The target was the regulatory protein RecX from Haemophilus influenzae.

Target sequence: MSSLAFNYIVNLLSRREYSEFELRNKMQEKNFSEEEIDEALSRCQAKNWQSDRRFSENYLNSRVQKGYGVGRIRQELRQLKGVSSDIIDEVLMESEIDWYEMAENLLRKKFPNYNEQQTPKMKQKIWQYMLSHGFRSDEFADLIGQNQSEWD

Starting minibinder sequence: SVKETLKAVLKILKQRAKDWAKKNPEISRYFKRIRARGKALADKASGSPEILRELVEILSEAVAAKTEEEFKKLAKKLLKLEKKEMRWAASQ

A model of the two together, with the target as the first chain:
Amino acid sequence: MSSLAFNYIVNLLSRREYSEFELRNKMQEKNFSEEEIDEALSRCQAKNWQSDRRFSENYLNSRVQKGYGVGRIRQELRQLKGVSSDIIDEVLMESEIDWYEMAENLLRKKFPNYNEQQTPKMKQKIWQYMLSHGFRSDEFADLIGQNQSEWD
Amino acid sequence: SVKETLKAVLKILKQRAKDWAKKNPEISRYFKRIRARGKALADKASGSPEILRELVEILSEAVAAKTEEEFKKLAKKLLKLEKKEMRWAASQ
């Protein structure tokens, strides 16, 4: 339909990957009609210039390297990036990421003495930090104070 | 039963962690880690005897592990089994 809408979206995609939701928001801010947006997106998607799956794969890898766990990344992809749950599930299912290893890496980096005896207050601080980064308790809880005899 | 065998192998892994604690604390840590990871998967897979049998095989292999490289290979096997559990759970 509108070559202005198509040219706008192509310019955005030439700079980085975007989710469909992100592109729709930017095009609405520019006052393109829903019909113009649908047509421009459909054309880019037919050419595989835009893909929520490819966006999600790139986003996942970027967030993992910043120390985030699966729970937070899933929430960000769904809530902030508008990627469908089906695509998120497929991307996570096919990834080779070991979330137990990622949790251990973050613990080692942020709390170098995590495996030594911890006060209850420090244990809670470590727990809150790991949970806020999107890790599940089974991915990290056993590591905290691991050298104590009570684990045995 | 598979569940009784699983309980037995988890108990052996706990003892291996103790056996290695003074000799090589890093190996002791790997035993503690794989045991905890195995327990978490067992809880999730309690309704699948097939997944529990595969878990017992991986954990039984872990009983004889002596090196970081062996534990890394076992972690990869666990990762694949964890994905199998996710697919099984989604189909329920």

Every structure and binding outcome here was computed, and none was measured in an experiment.

The first candidate was A36R+A90K. Ala36, on the binder's second helix, rested against the target's Asp142, while Ala90, on the fourth helix, had no regular partner. What the pair did, basically, was reduce predicted binding sharply. The binder could no longer be placed reliably on RecX, so no contacts showed which mutation was responsible. The starting sequence remained the working design.

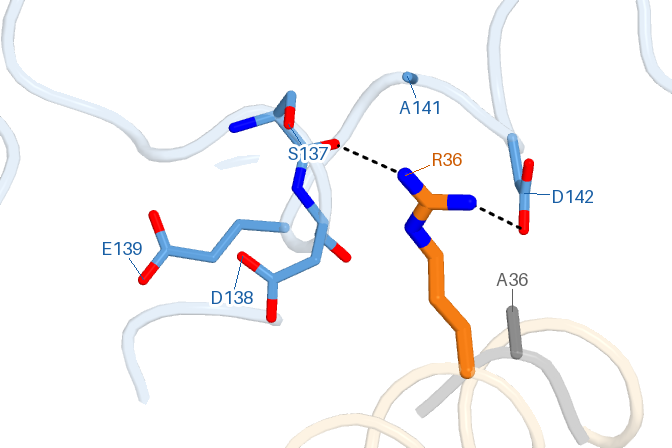
A36R near the target's Asp138, Glu139 and Asp142, with the old side chain gray, the new one orange and target residues blue. Each close-up shows one of several predicted models, with close polar atoms joined by dashes; the text goes by what most predictions agree on, which may be fewer bonds.

A36R+D43S replaced the same alanine beside Asp142, along with the binder's Asp43, a second-helix residue without a steady contact. Once these were introduced, the modelled interaction weakened. The binder shifted, with Arg36 lying against the target's Tyr100, Asp142 and Leu143 and forming a salt bridge to Glu104. Ser43 hydrogen-bonded to the target's Trp151. Attractive local contacts apparently did not make up for the rearrangement.

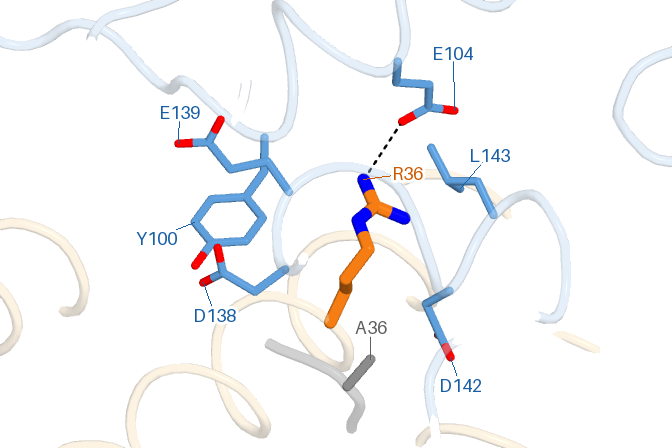
A36R among the target's Tyr100, Glu104, Asp142 and Leu143.

Next came A36R alone, exchanging the methyl group against Asp142 for a long, positively charged side chain. Relative to the working design, it made the predicted interaction far weaker. No dependable binding arrangement emerged. Arginine might seem a natural partner for aspartate, but this position probably lacked room for it.

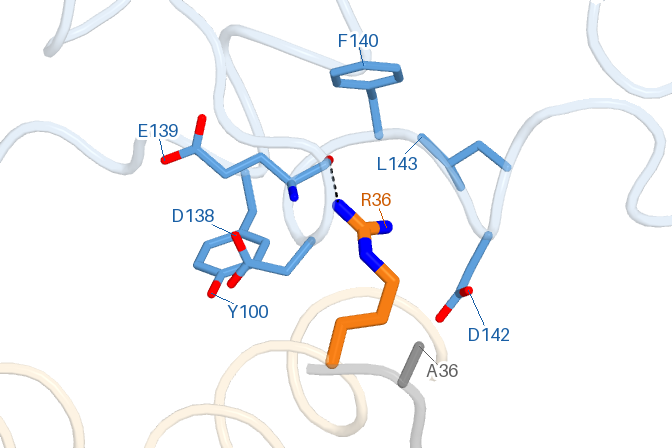
A36R with the target's Tyr100, Glu139, Asp142 and Leu143.

R87L altered a fourth-helix arginine that leaned on the target's Met93. The change seemed to do essentially nothing for predicted binding and was not kept. Leucine also met Met93, suggesting that this contact needed only a hydrocarbon surface, which both side chains offer.

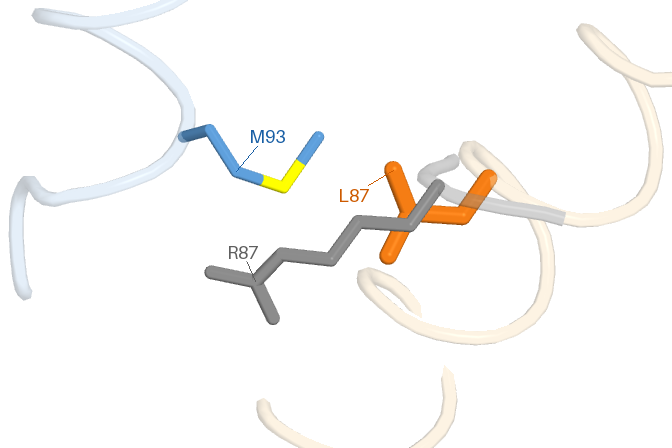
R87L beside the target's Met93.

R35I+R37N removed two arginines from the second helix. Arg35 only grazed the target's Trp151, whereas Arg37 formed a salt bridge with its Asp98 and lay against its Tyr100. In predicted binding against the working design, the advantage went heavily to the working design. The candidate had no trustworthy placement. Short, neutral asparagine could not have preserved the salt bridge, a plausible cause, although the two mutations were never separated.

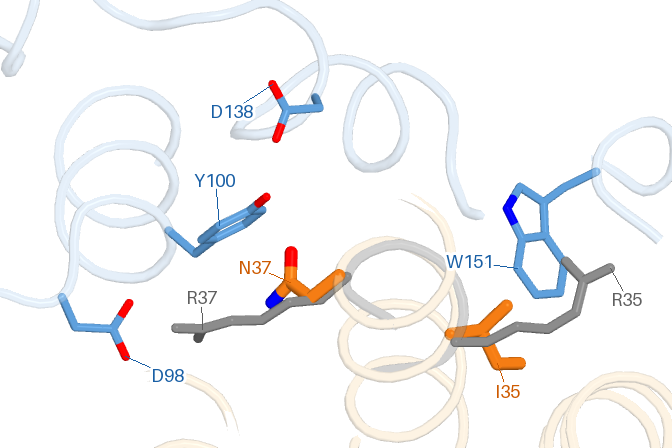
R35I+R37N laid onto the earlier design's pose, with the target's Asp98, Tyr100, Asp138 and Trp151.

D43S was then tried by itself, replacing the second-helix aspartate that had no settled partner. What it did was boost predicted binding, and this candidate became the working design. Ser43 hydrogen-bonded to the target's Trp151, which also gained the binder's Lys3, Leu6 and Lys7 as neighbours while losing Ala17. Contacts with the target's Gln146 were lost too. A small, neutral hydroxyl may have suited the tryptophan better, and shedding a negative charge may have helped against this acidic surface.

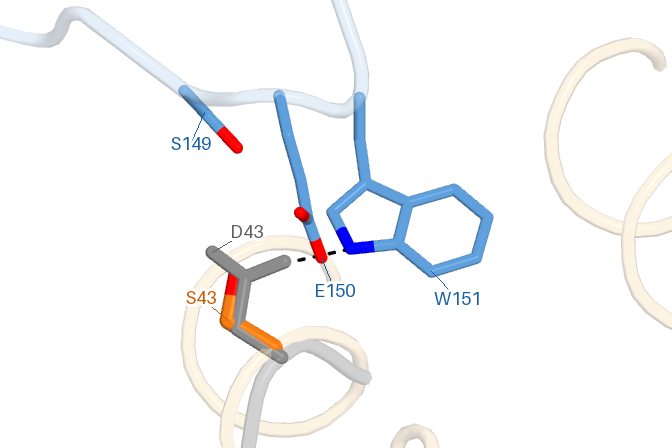
D43S with the target's Ser149, Glu150 and Trp151.

I12E+A90K changed positions on the first and fourth helices, neither of which consistently touched RecX. Once both were in place, the computed interaction strengthened, and they were carried forward. Lys90 formed a salt bridge with the target's Asp89, while Glu12 found no partner. The target's Trp151 traded the binder's Lys3, Leu6 and Lys7 for Lys14 and Lys32. The new charge pair offered a likely explanation, but neither mutation was tested alone.

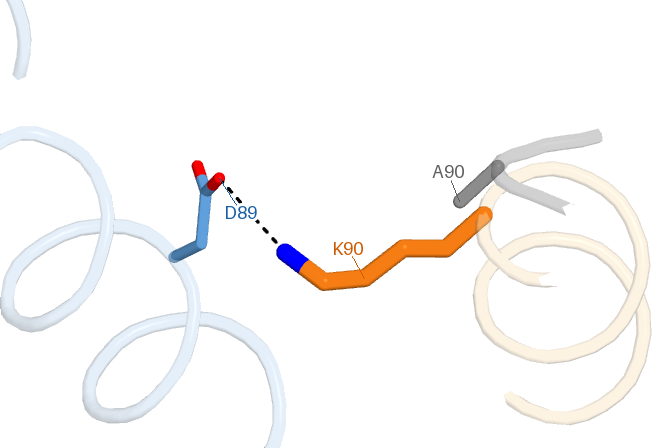
A90K beside the target's Asp89.

R29P replaced a second-helix arginine that touched the target's Gln146 and sat near its similarly charged Arg108. Relative to the working design, it made the modelled interaction much weaker. Pro29 scarcely reached Gln146. Proline lacks the backbone hydrogen-bond donor that a helix relies on, so distortion and lost contact may have outweighed any relief from repulsion.

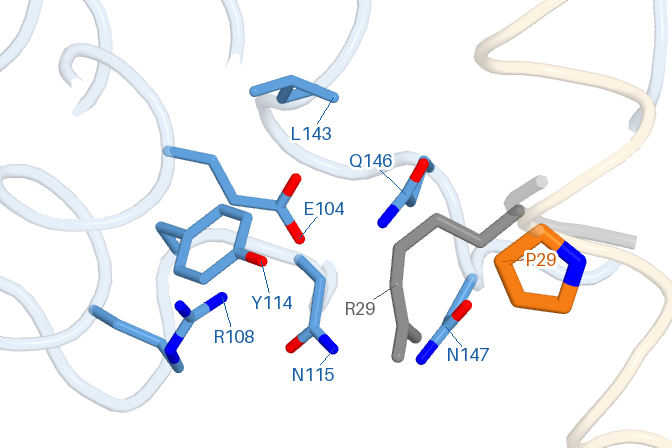
R29P near the target's Glu104, Arg108 and Gln146.

In K44R+A75N, the second-helix lysine had been close to the target's positive Arg136, and the fourth-helix alanine had brushed its Asp98. The change seemed to help predicted binding, and both mutations joined the working design. Arg44 still faced a like charge and Asn75 made no lasting contact, so the local picture did not explain the gain. Elsewhere, the binder's Lys90 added a salt bridge to the target's Asp86, while Lys14 and Arg35 let go of the target's Trp151.

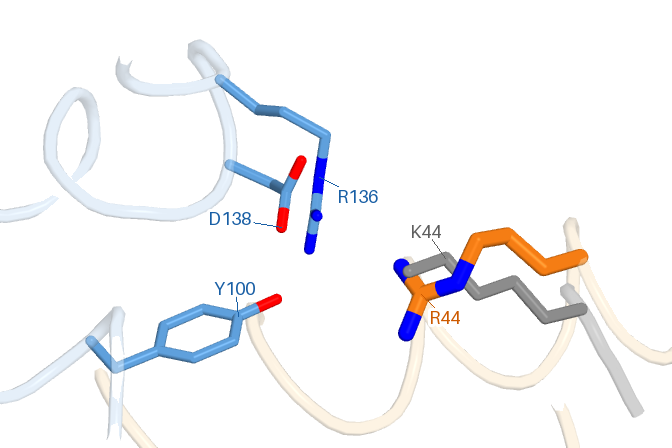
K44R with the target's Tyr100, Arg136 and Asp138.

F31K+A36R changed Phe31, a second-helix residue with no steady hold on RecX, and the alanine against Asp142. Between this candidate and the working design, the predicted advantage lay strongly with the latter. Lys31 found no partner, Arg36 met the target's Leu143, and the binder moved. Its Arg33 lost hydrogen bonds to the target backbone at Tyr100 and Glu139, along with a salt bridge to Asp142.

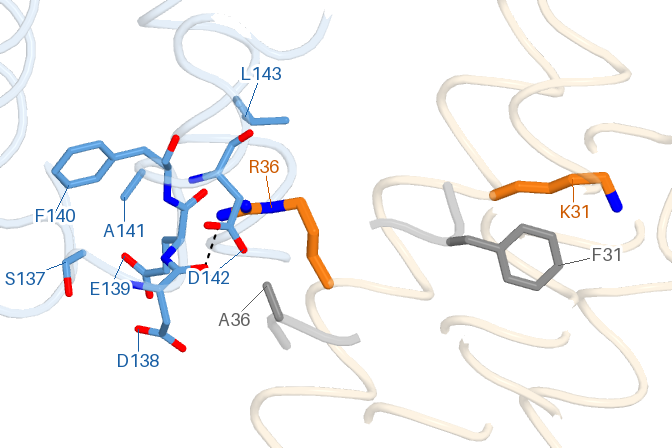
F31K+A36R with the target's Asp138, Glu139, Asp142 and Leu143.

A36R+M86Q combined the substitution beside Asp142 with one on the fourth helix, where Met86 lightly touched the target's Arg74, Leu92 and Met93. What this did, in short, was cut predicted binding severely. Gln86 only skimmed Met93. In the shifted complex, Arg36 paired with the target's Glu104 and took over the backbone hydrogen bonds that Arg33 had made, suggesting that the two binder arginines competed for one site.

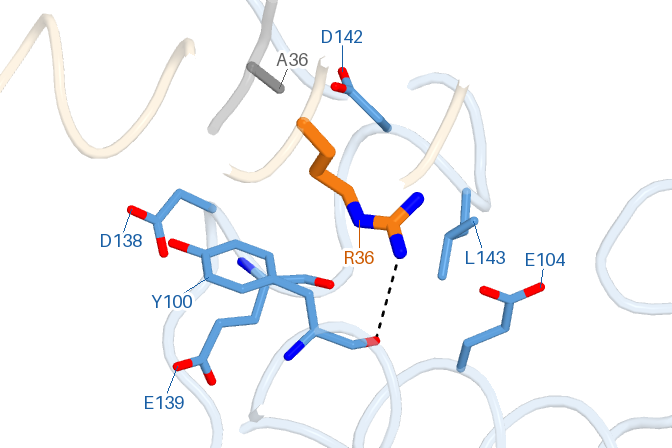
A36R with the target's Tyr100, Glu104 and Glu139.

A36R was then applied alone to the updated working design, where Ala36 still rested on Asp142. Once it was introduced, the predicted interaction weakened greatly. Arg36 reached the target's Tyr100 backbone, Glu104 and Leu143, but the binder shifted. Arg33 again lost its hydrogen bonds and its bridge to Asp142, ending up near the target's positive Arg108. Positions 33 and 36 lie about one helical turn apart, so crowding was a reasonable inference.

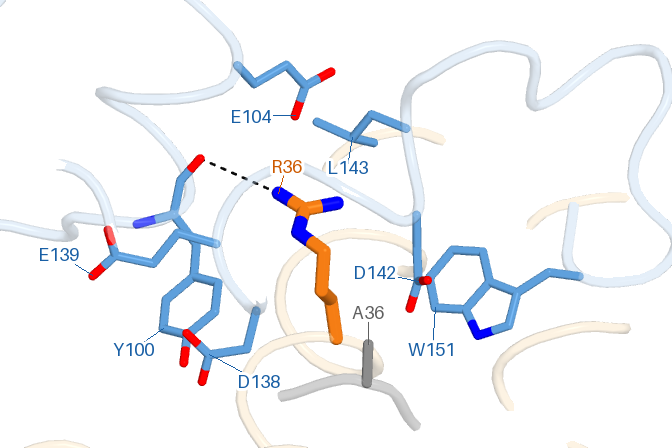
A36R near the target's Tyr100, Glu104, Leu143 and Trp151.

Y30L+K32A altered two second-helix residues: Tyr30 had no regular target contact, and Lys32 lay against the target's Trp151. Relative to the working design, the pair made the computed interaction neither appreciably stronger nor weaker, and it was not adopted. Leu30 remained unengaged and Ala32 still touched Trp151, so a long, charged side chain appeared unnecessary for that contact.

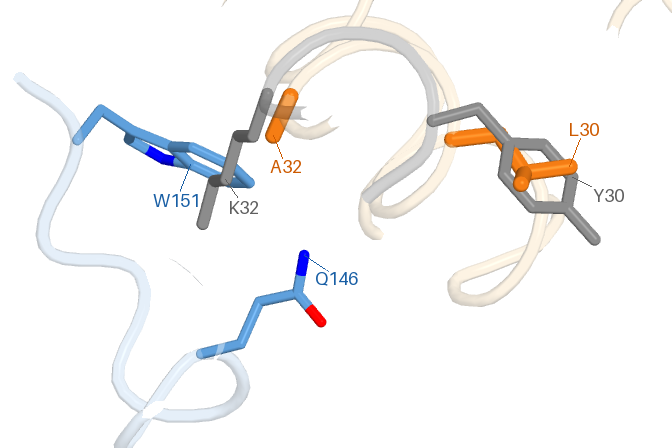
Y30L+K32A with the target's Gln146 and Trp151.

A36R+S46Q changed the alanine facing Asp142 and a binder loop serine with no stable partner. The change seemed to hurt predicted binding badly. Gln46 made no steady contact, while Arg36 pressed against the target's Tyr100 and Leu143. Arg33 lost the same polar contacts as before, again consistent with crowding.

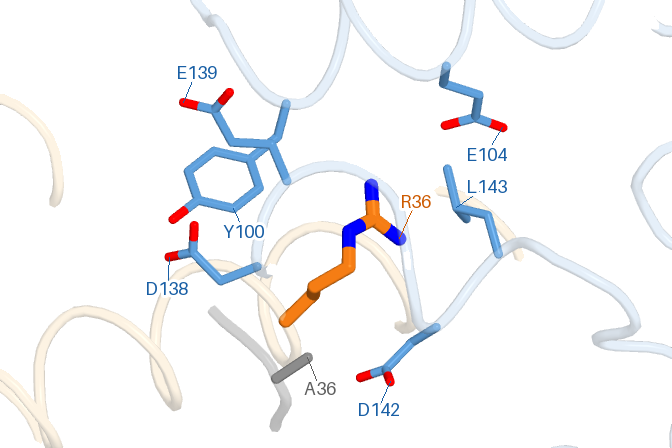
A36R among the target's Tyr100, Asp142 and Leu143.

A36R+R87L replaced the binder residues resting on Asp142 and Met93, respectively. In the predicted comparison, the working design had the advantage by a wide margin. The binder moved, and Leu87 did not hold on to Met93. Arg36 hydrogen-bonded to the target's Tyr100 backbone while Arg33 lost its grip there, which probably reflected the same competition.

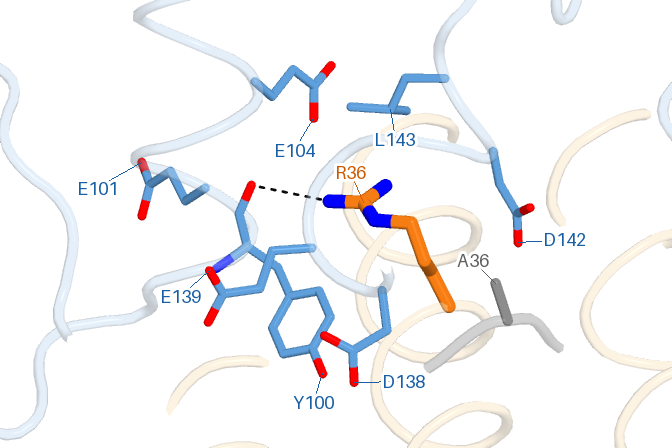
A36R with the target's Tyr100, Glu101, Asp142 and Leu143.

The best design overall was I12E+D43S+K44R+A75N+A90K. It had a confidently modelled interface and was predicted to bind far better than the starting minibinder.

Final sequence: SVKETLKAVLKELKQRAKDWAKKNPEISRYFKRIRARGKALASRASGSPEILRELVEILSEAVAAKTEEEFKKLNKKLLKLEKKEMRWAKSQ

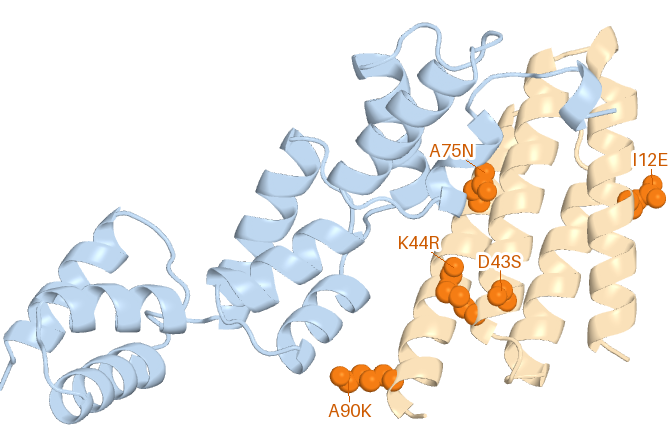
The whole final complex, with the target pale blue, the binder pale orange and side chains that differ from the start as orange spheres.

The predictions favored a binder that met the acidic surface of RecX with positive side chains on its second and fourth helices. On the second, Arg33 appeared central, bonding to the target backbone at Tyr100 and Glu139, lying against Tyr100 and Leu143, and pairing with Glu104 and Asp142. Arg29 and Arg37 flanked it with salt bridges to the target's Glu104 and Asp98, while the small Ala36 and Ala40 fitted against its Asp142 and Asp138. Serine was preferred to aspartate at position 43, although its bond to Trp151 was not among the final contacts.

On the fourth helix, Lys83 paired with the target's Glu96, and Lys90 with its Asp86 and Asp89. Leu79 rested on the target's Asp98, and either arginine or leucine at position 87 could cover its Met93. The predictions argued against proline at binder position 29, against replacing Arg35 and Arg37 together, and most consistently against arginine at 36. They favored positive charge where it had room to reach an acidic partner, and a small side chain where bulk could dislodge Arg33.